A single methionine sits in the middle of this site on bacterial acyl carrier protein, on a helix that mixes oily side chains with acidic ones. The binder is a nanobody, numbered sequentially like the target, with binding loops CDR1, CDR2 and CDR3. All structures and binding effects here come from computation, not experiment.

Target: MITESNRRVVKYMDEIFNKVKKIVADQLSVNEADVQIDSTFIDDLGADSLDIVELIMAFEEEFEIEIPDDAAEKIKTVKDAVDYIEKQK

Starting nanobody: QVQLQESGGGLVQAGGSLRLSCAASGTTRRILGMGWYRQAPGKEREFVATILRLGTINYADSVKGRFTISRDNAKNTVYLQMNSLKPEDTAVYYCAVTLKIGPRRGDRETYWGQGTQVTVSS

Predicted starting complex, target first:
Amino acid sequence: MITESNRRVVKYMDEIFNKVKKIVADQLSVNEADVQIDSTFIDDLGADSLDIVELIMAFEEEFEIEIPDDAAEKIKTVKDAVDYIEKQK
Amino acid sequence: QVQLQESGGGLVQAGGSLRLSCAASGTTRRILGMGWYRQAPGKEREFVATILRLGTINYADSVKGRFTISRDNAKNTVYLQMNSLKPEDTAVYYCAVTLKIGPRRGDRETYWGQGTQVTVSS
């Protein structure tokens, strides 16, 4: 059974994932369907090192957050990005 | 806009070392990376080394093992340690910064410093 508090968390995470998925698909020129929560940016989605920097900047802009370099270095997968963004809220 | 200030050039004998510095000032909010290029008389400007915001480093083959790029994260400053210098390293060395200028992939612009002369005598 989903409580109201639990339902808000699940809906919020879905919204973050959907936005991240769209950003990643647009920036890396891949289909949204190919962007899975466990996808790696480099190995699975074909990003190079400069693409990663640009992705981080796109996430900062969309979610109105700052991602320090030490945190950005740990963002390797779609899940990593979603988890970091969720923590900032 | 961004302003670049290079320093550290000069005259050195072959086998010697120099350390170049480049400080970026002004607005540095959207730096993707910084690096060094060089231009010898009568030649086109050529890539030497870059360091990206997240730490990826690239070198031209001609300088690998002899040059080391580094940066001070807090000061938007990059350094080029040049060891085992050869006469063919003689050039004006330019600091470069690449900024993200728009939202799309590849919306980038490179800004250049005024250059610092490096002369390696035989």

Each swap changes the nanobody, and each design is compared with the current lead, initially the starting sequence.

What happens on swapping Lys100 to Asn? This CDR3 lysine lies against the target's Met57 and Glu54, forming a salt bridge with the latter. The swap is predicted to weaken binding, and no reliable pose emerges. Short, neutral asparagine probably cannot replace either the charge or the reach.

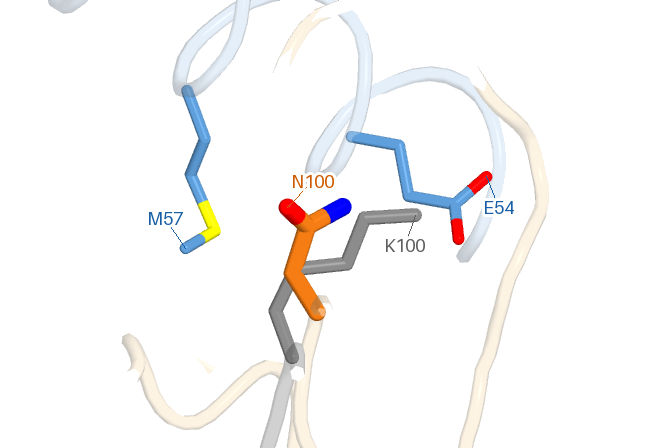
Lys100 to Asn beside target Glu54 and Met57, with the old side chain gray, the new one orange and target residues blue. Here and below, any dashes link polar atoms that lie close in one sampled model; some don't hold up in repeat predictions, and the text doesn't count them.

How does Arg108 to Val fare? Also in CDR3, this arginine touches the target's Leu50 and pairs with its Glu54. The design is superior by the score and becomes the current lead. Valine only grazes Glu54, but the nanobody's Arg30 now meets target Met57 and its Arg105 meets target Gln27, while two other packing contacts lapse. Removing a bulky side chain may let the loops settle differently.

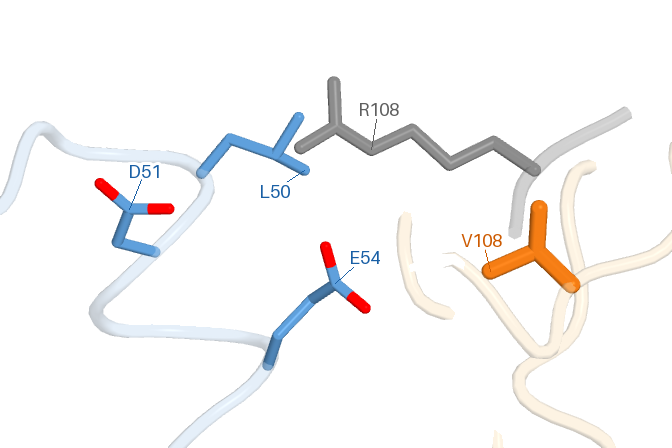
Arg108 to Val near target Leu50, Asp51 and Glu54.

What about Arg53 to Thr together with Pro103 to Tyr? Arg53, in CDR2, rests on the target's Val53, bridges to Glu60 and Asp69, and hydrogen-bonds to the Ile67 backbone. The backbone of Pro103, in CDR3, bonds to target Gln27. Predicted binding weakens sharply, with no dependable pose. Losing the arginine's network is a plausible cause, though the two swaps cannot be separated.

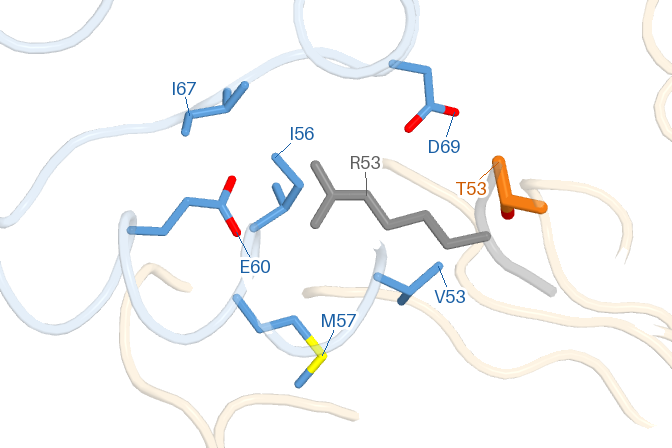
Arg53 to Thr among target Val53, Glu60, Ile67 and Asp69.

What follows from Arg30 to Asp, in CDR1, where the arginine leans on the target's Met57? This design is far inferior by the score and cannot be placed with confidence. Aspartate would bring negative charge near target Glu60 and Glu61, which probably repel it.

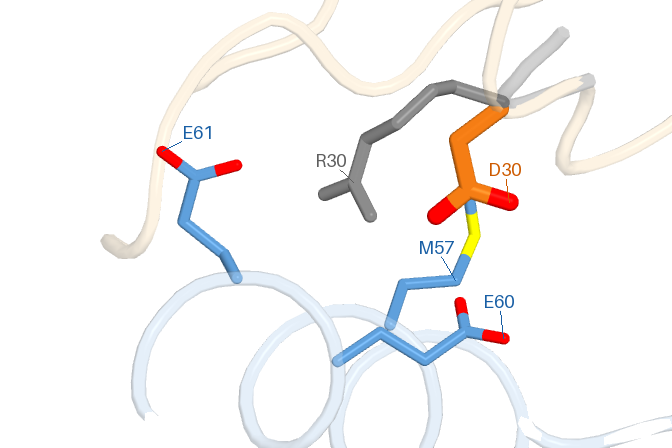
Arg30 to Asp, overlaid on the earlier pose, with target Met57, Glu60 and Glu61.

And Gly106 to Tyr? This CDR3 glycine hydrogen-bonds through its backbone to the target's Glu54. The swap is predicted to weaken binding greatly, leaving the pose uncertain. Glycine allows close approaches and tight turns that a large ring may obstruct.

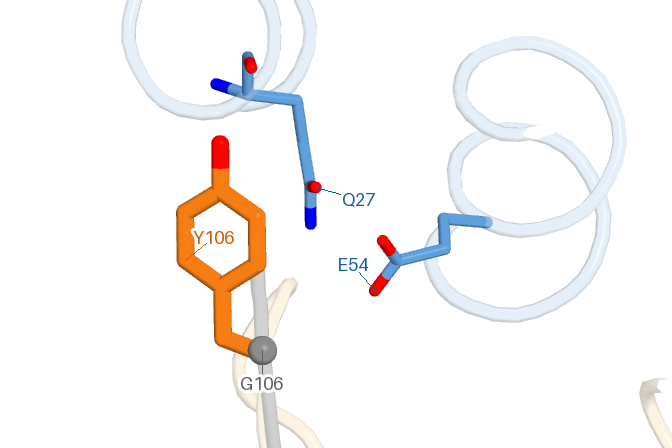
Gly106 to Tyr, overlaid on the earlier pose, with target Gln27 and Glu54.

What does Leu54 to Gly do? The CDR2 leucine nestles against the target's Val53, Asp69 and Ala72. By the score the result is much inferior, and no trustworthy pose is found. Glycine likely leaves this partly oily patch uncovered and loosens the loop.

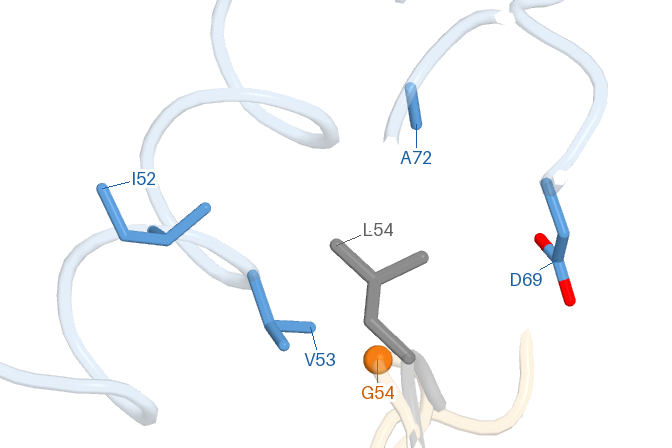
Leu54 to Gly, overlaid on the earlier pose, with target Ile52, Val53, Asp69 and Ala72.

How about Leu52 to Asp, where the CDR2 leucine covers the target's Ser49 and Leu50? Binding is predicted to weaken. Aspartate hydrogen-bonds to Ser49 and touches target Val53, but leaves Leu50, and nearby contacts rearrange. The new bond probably does not repay the cost of putting a charge against a greasy surface.

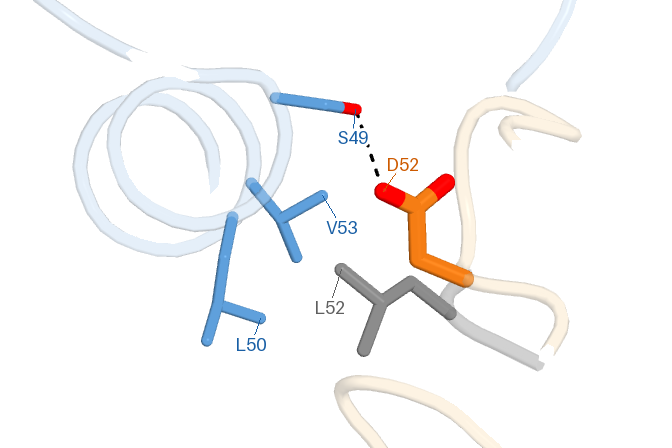
Leu52 to Asp beside target Ser49, Leu50 and Val53.

What comes of Arg53 to Tyr? Again, this arginine links the target's Val53, Glu60, Asp69 and Ile67 backbone. The design is far inferior by the score, with no convincing pose. Tyrosine offers bulk and a hydroxyl but, like threonine, no charge, suggesting that this acidic spot needs a positive partner.

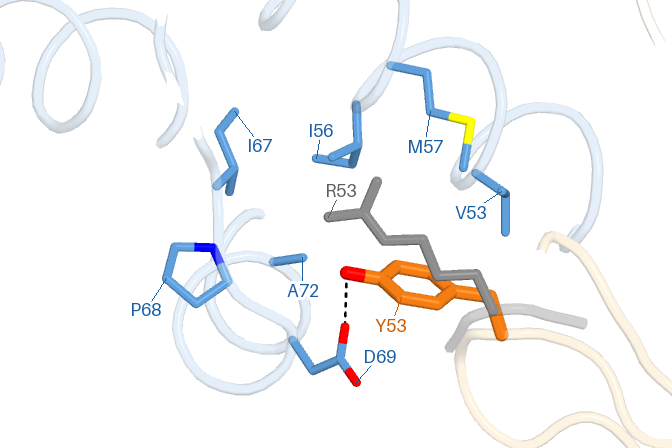
Arg53 to Tyr among target Val53, Met57, Ile67 and Asp69.

Where does Leu52 to Met lead, at the contact with the target's Ser49 and Leu50? Predicted binding weakens steeply, and the pose is unresolved. Methionine is oily too, so leucine's branched shape may matter, though the contacts do not explain why it fares worse than aspartate.

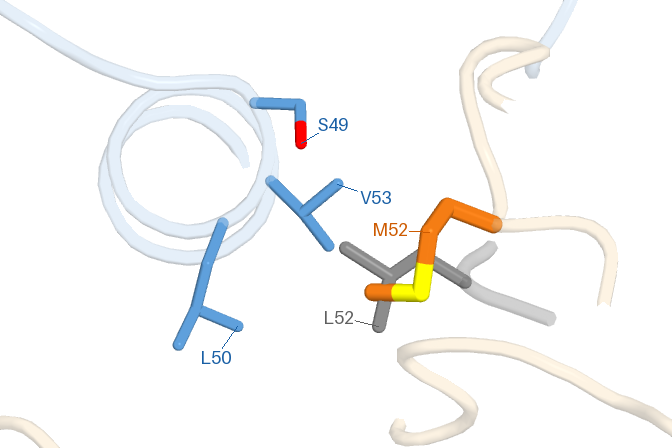
Leu52 to Met beside target Ser49, Leu50 and Val53.

What is the effect of Arg30 to Lys, replacing the CDR1 side chain on the target's Met57? It is predicted to strengthen binding greatly, and this design becomes the current lead. Lysine bridges to target Glu60 and Glu66, lies along Glu66, and hydrogen-bonds to the Ile67 backbone. The nanobody's Arg29 also gains a salt bridge to target Glu61, while its Arg105 and Gly106 lose their bonds to target Asp51 and Glu54. Lysine's compact charged tip seems to fit where arginine's broad one does not.

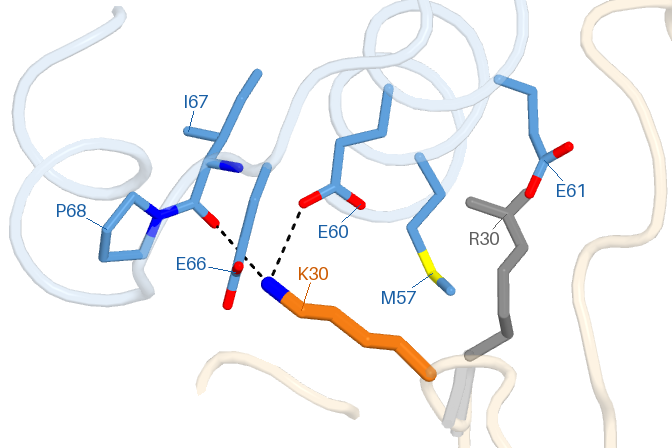
Arg30 to Lys near target Met57, Glu60, Glu66 and Ile67.

How does Pro103 to Lys turn out? In the current lead, this CDR3 proline sits against the target's Ala58, Glu61 and Glu62. The design is markedly inferior by the score. Lysine touches only Glu61, without a salt bridge. The two bonds that CDR3 just lost return, but the nanobody's Arg29, Thr56 and Lys100 each lose a contact. Proline's rigid ring may help position this version of the loop.

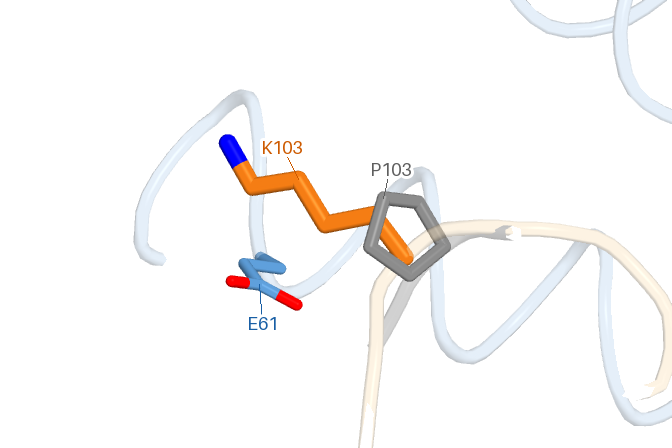
Pro103 to Lys beside target Glu61, with the old binder overlaid on the new pose.

What if Pro103 to Lys comes with Arg105 to Lys? Besides the proline's three contacts, this involves CDR3's Arg105, which touches the target's Asp26, bonds to it through the backbone, and hydrogen-bonds to Ser29. Predicted binding is about unchanged, so the current lead stays. Lys103 now touches target Ala58 and bridges to Glu62, while Lys105 keeps Asp26 and trades Ser29 for Gln27. Since only position 105 differs from the previous design, lysine there appears to offset the loss of proline.

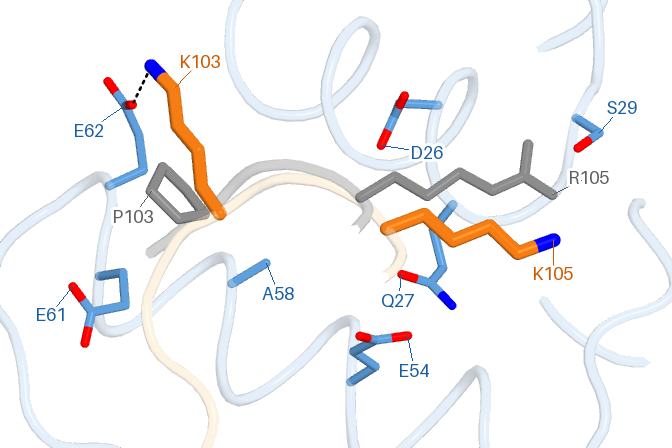
Pro103 to Lys and Arg105 to Lys, with target Asp26, Gln27, Ser29, Ala58 and Glu62.

What of Arg29 to His plus Ile101 to Val? Arg29, in CDR1, pairs with the target's Glu61, which Ile101 in CDR3 just brushes. The pair is predicted to weaken binding. Histidine hardly reaches Glu61, valine makes no lasting contact, and the nanobody's Thr56 loses its bond to target Ser49. The missing salt bridge is a likely contributor, but neither swap is tested alone.

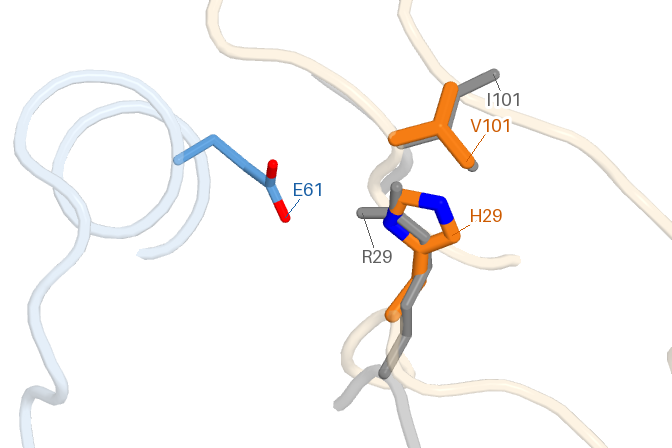
Arg29 to His and Ile101 to Val near target Glu61.

What does Lys30 to Phe bring, at the CDR1 position that engages the target's Glu60, Glu66 and Ile67 backbone? By the score, it is far inferior. The ring only skims target Met57, the pose shifts, and the nanobody's Arg29, Arg53 and Lys100 each lose a contact. An uncharged ring presumably cannot anchor the loop among these acids.

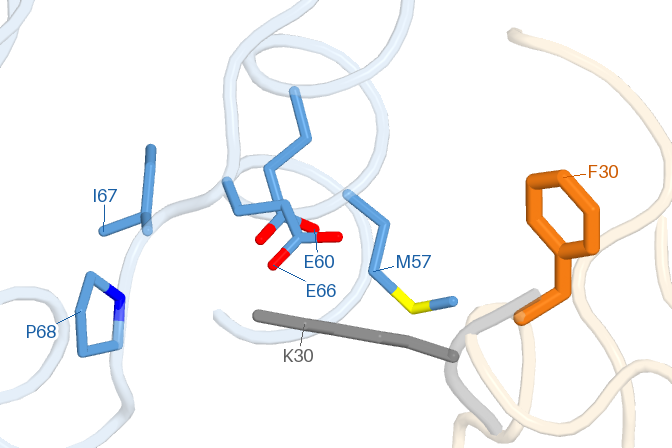
Lys30 to Phe near target Met57, Glu60, Glu66 and Ile67.

How do Gly33 to Ala and Arg105 to Lys fare together? Gly33, in CDR1, has no consistent target contact, while Arg105 holds the target's Asp26 and Ser29. The pair is predicted to strengthen binding and gives the new current lead. Ala33 also stays clear of the target, and Lys105 keeps the backbone bond to Asp26 while resting on target Gln27. Alanine might steady its loop or lysine might fit better, but the contacts do not settle which.

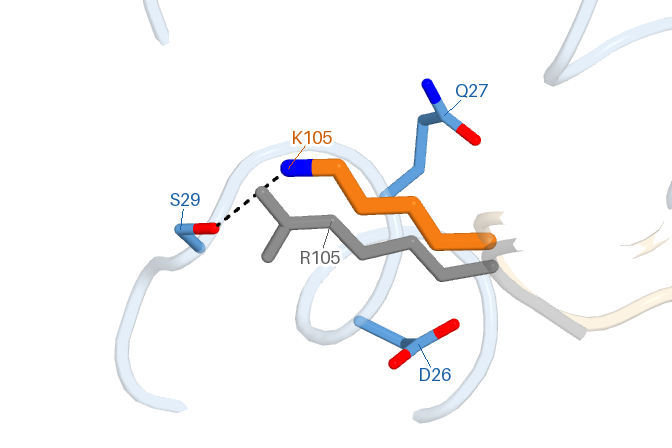
Arg105 to Lys beside target Asp26, Gln27 and Ser29.

And Leu32 to Phe, where the CDR1 leucine presses on the target's Glu54 and Met57? Binding is predicted to weaken considerably. Phenylalanine keeps both contacts and adds target Leu50 and Val53, while the nanobody's Lys105 gains a bridge to target Asp51. However, its Lys30 and Thr56 lose hydrogen bonds and its Lys100 leaves target Ala58. The larger ring probably wedges the partners out of alignment.

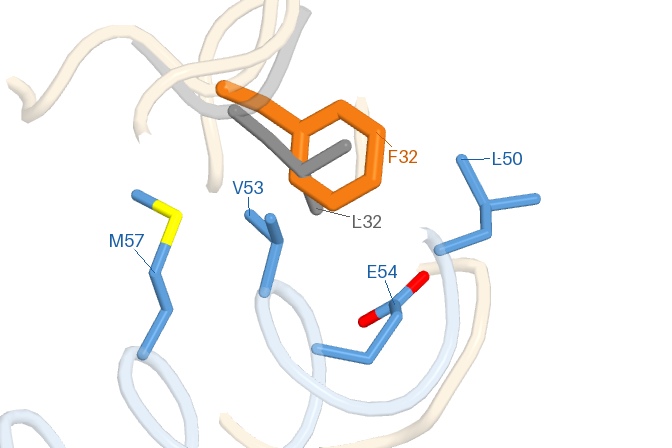
Leu32 to Phe among target Leu50, Val53, Glu54 and Met57.

The best design overall carries Arg108 to Val, Arg30 to Lys, Gly33 to Ala and Arg105 to Lys. It is far superior to the start by the score, and its interface is predicted with confidence.

Final nanobody: QVQLQESGGGLVQAGGSLRLSCAASGTTRKILAMGWYRQAPGKEREFVATILRLGTINYADSVKGRFTISRDNAKNTVYLQMNSLKPEDTAVYYCAVTLKIGPRKGDVETYWGQGTQVTVSS

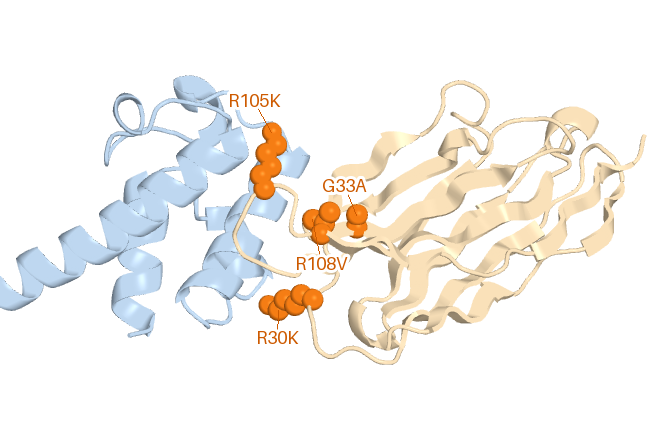
The final complex, with the target pale blue, the nanobody pale orange and the changed side chains as orange spheres.

For this target, the predictions favor well-placed positive charges around a snug oily core. On the nanobody, Lys30 and Arg53 share the target's Glu60 and Ile67 backbone, reaching Glu66 and Asp69 respectively, while Lys100 pairs with target Glu54 and Arg29 with target Glu61. Leucines at nanobody positions 32, 52 and 54 cover the target's Met57, Leu50, Val53 and Ala72, and the nanobody's Thr56 bonds to target Ser49.

In CDR3, the predictions favor glycine at 106 and valine over arginine at 108, with lysine tolerated at 103 only alongside Lys105. They disfavor acids at 30 or 52, rings at 30, 32, 53 or 106, and even the modest change from leucine to methionine at 52. Added charge or extra contacts appear to help only when the surrounding fit survives.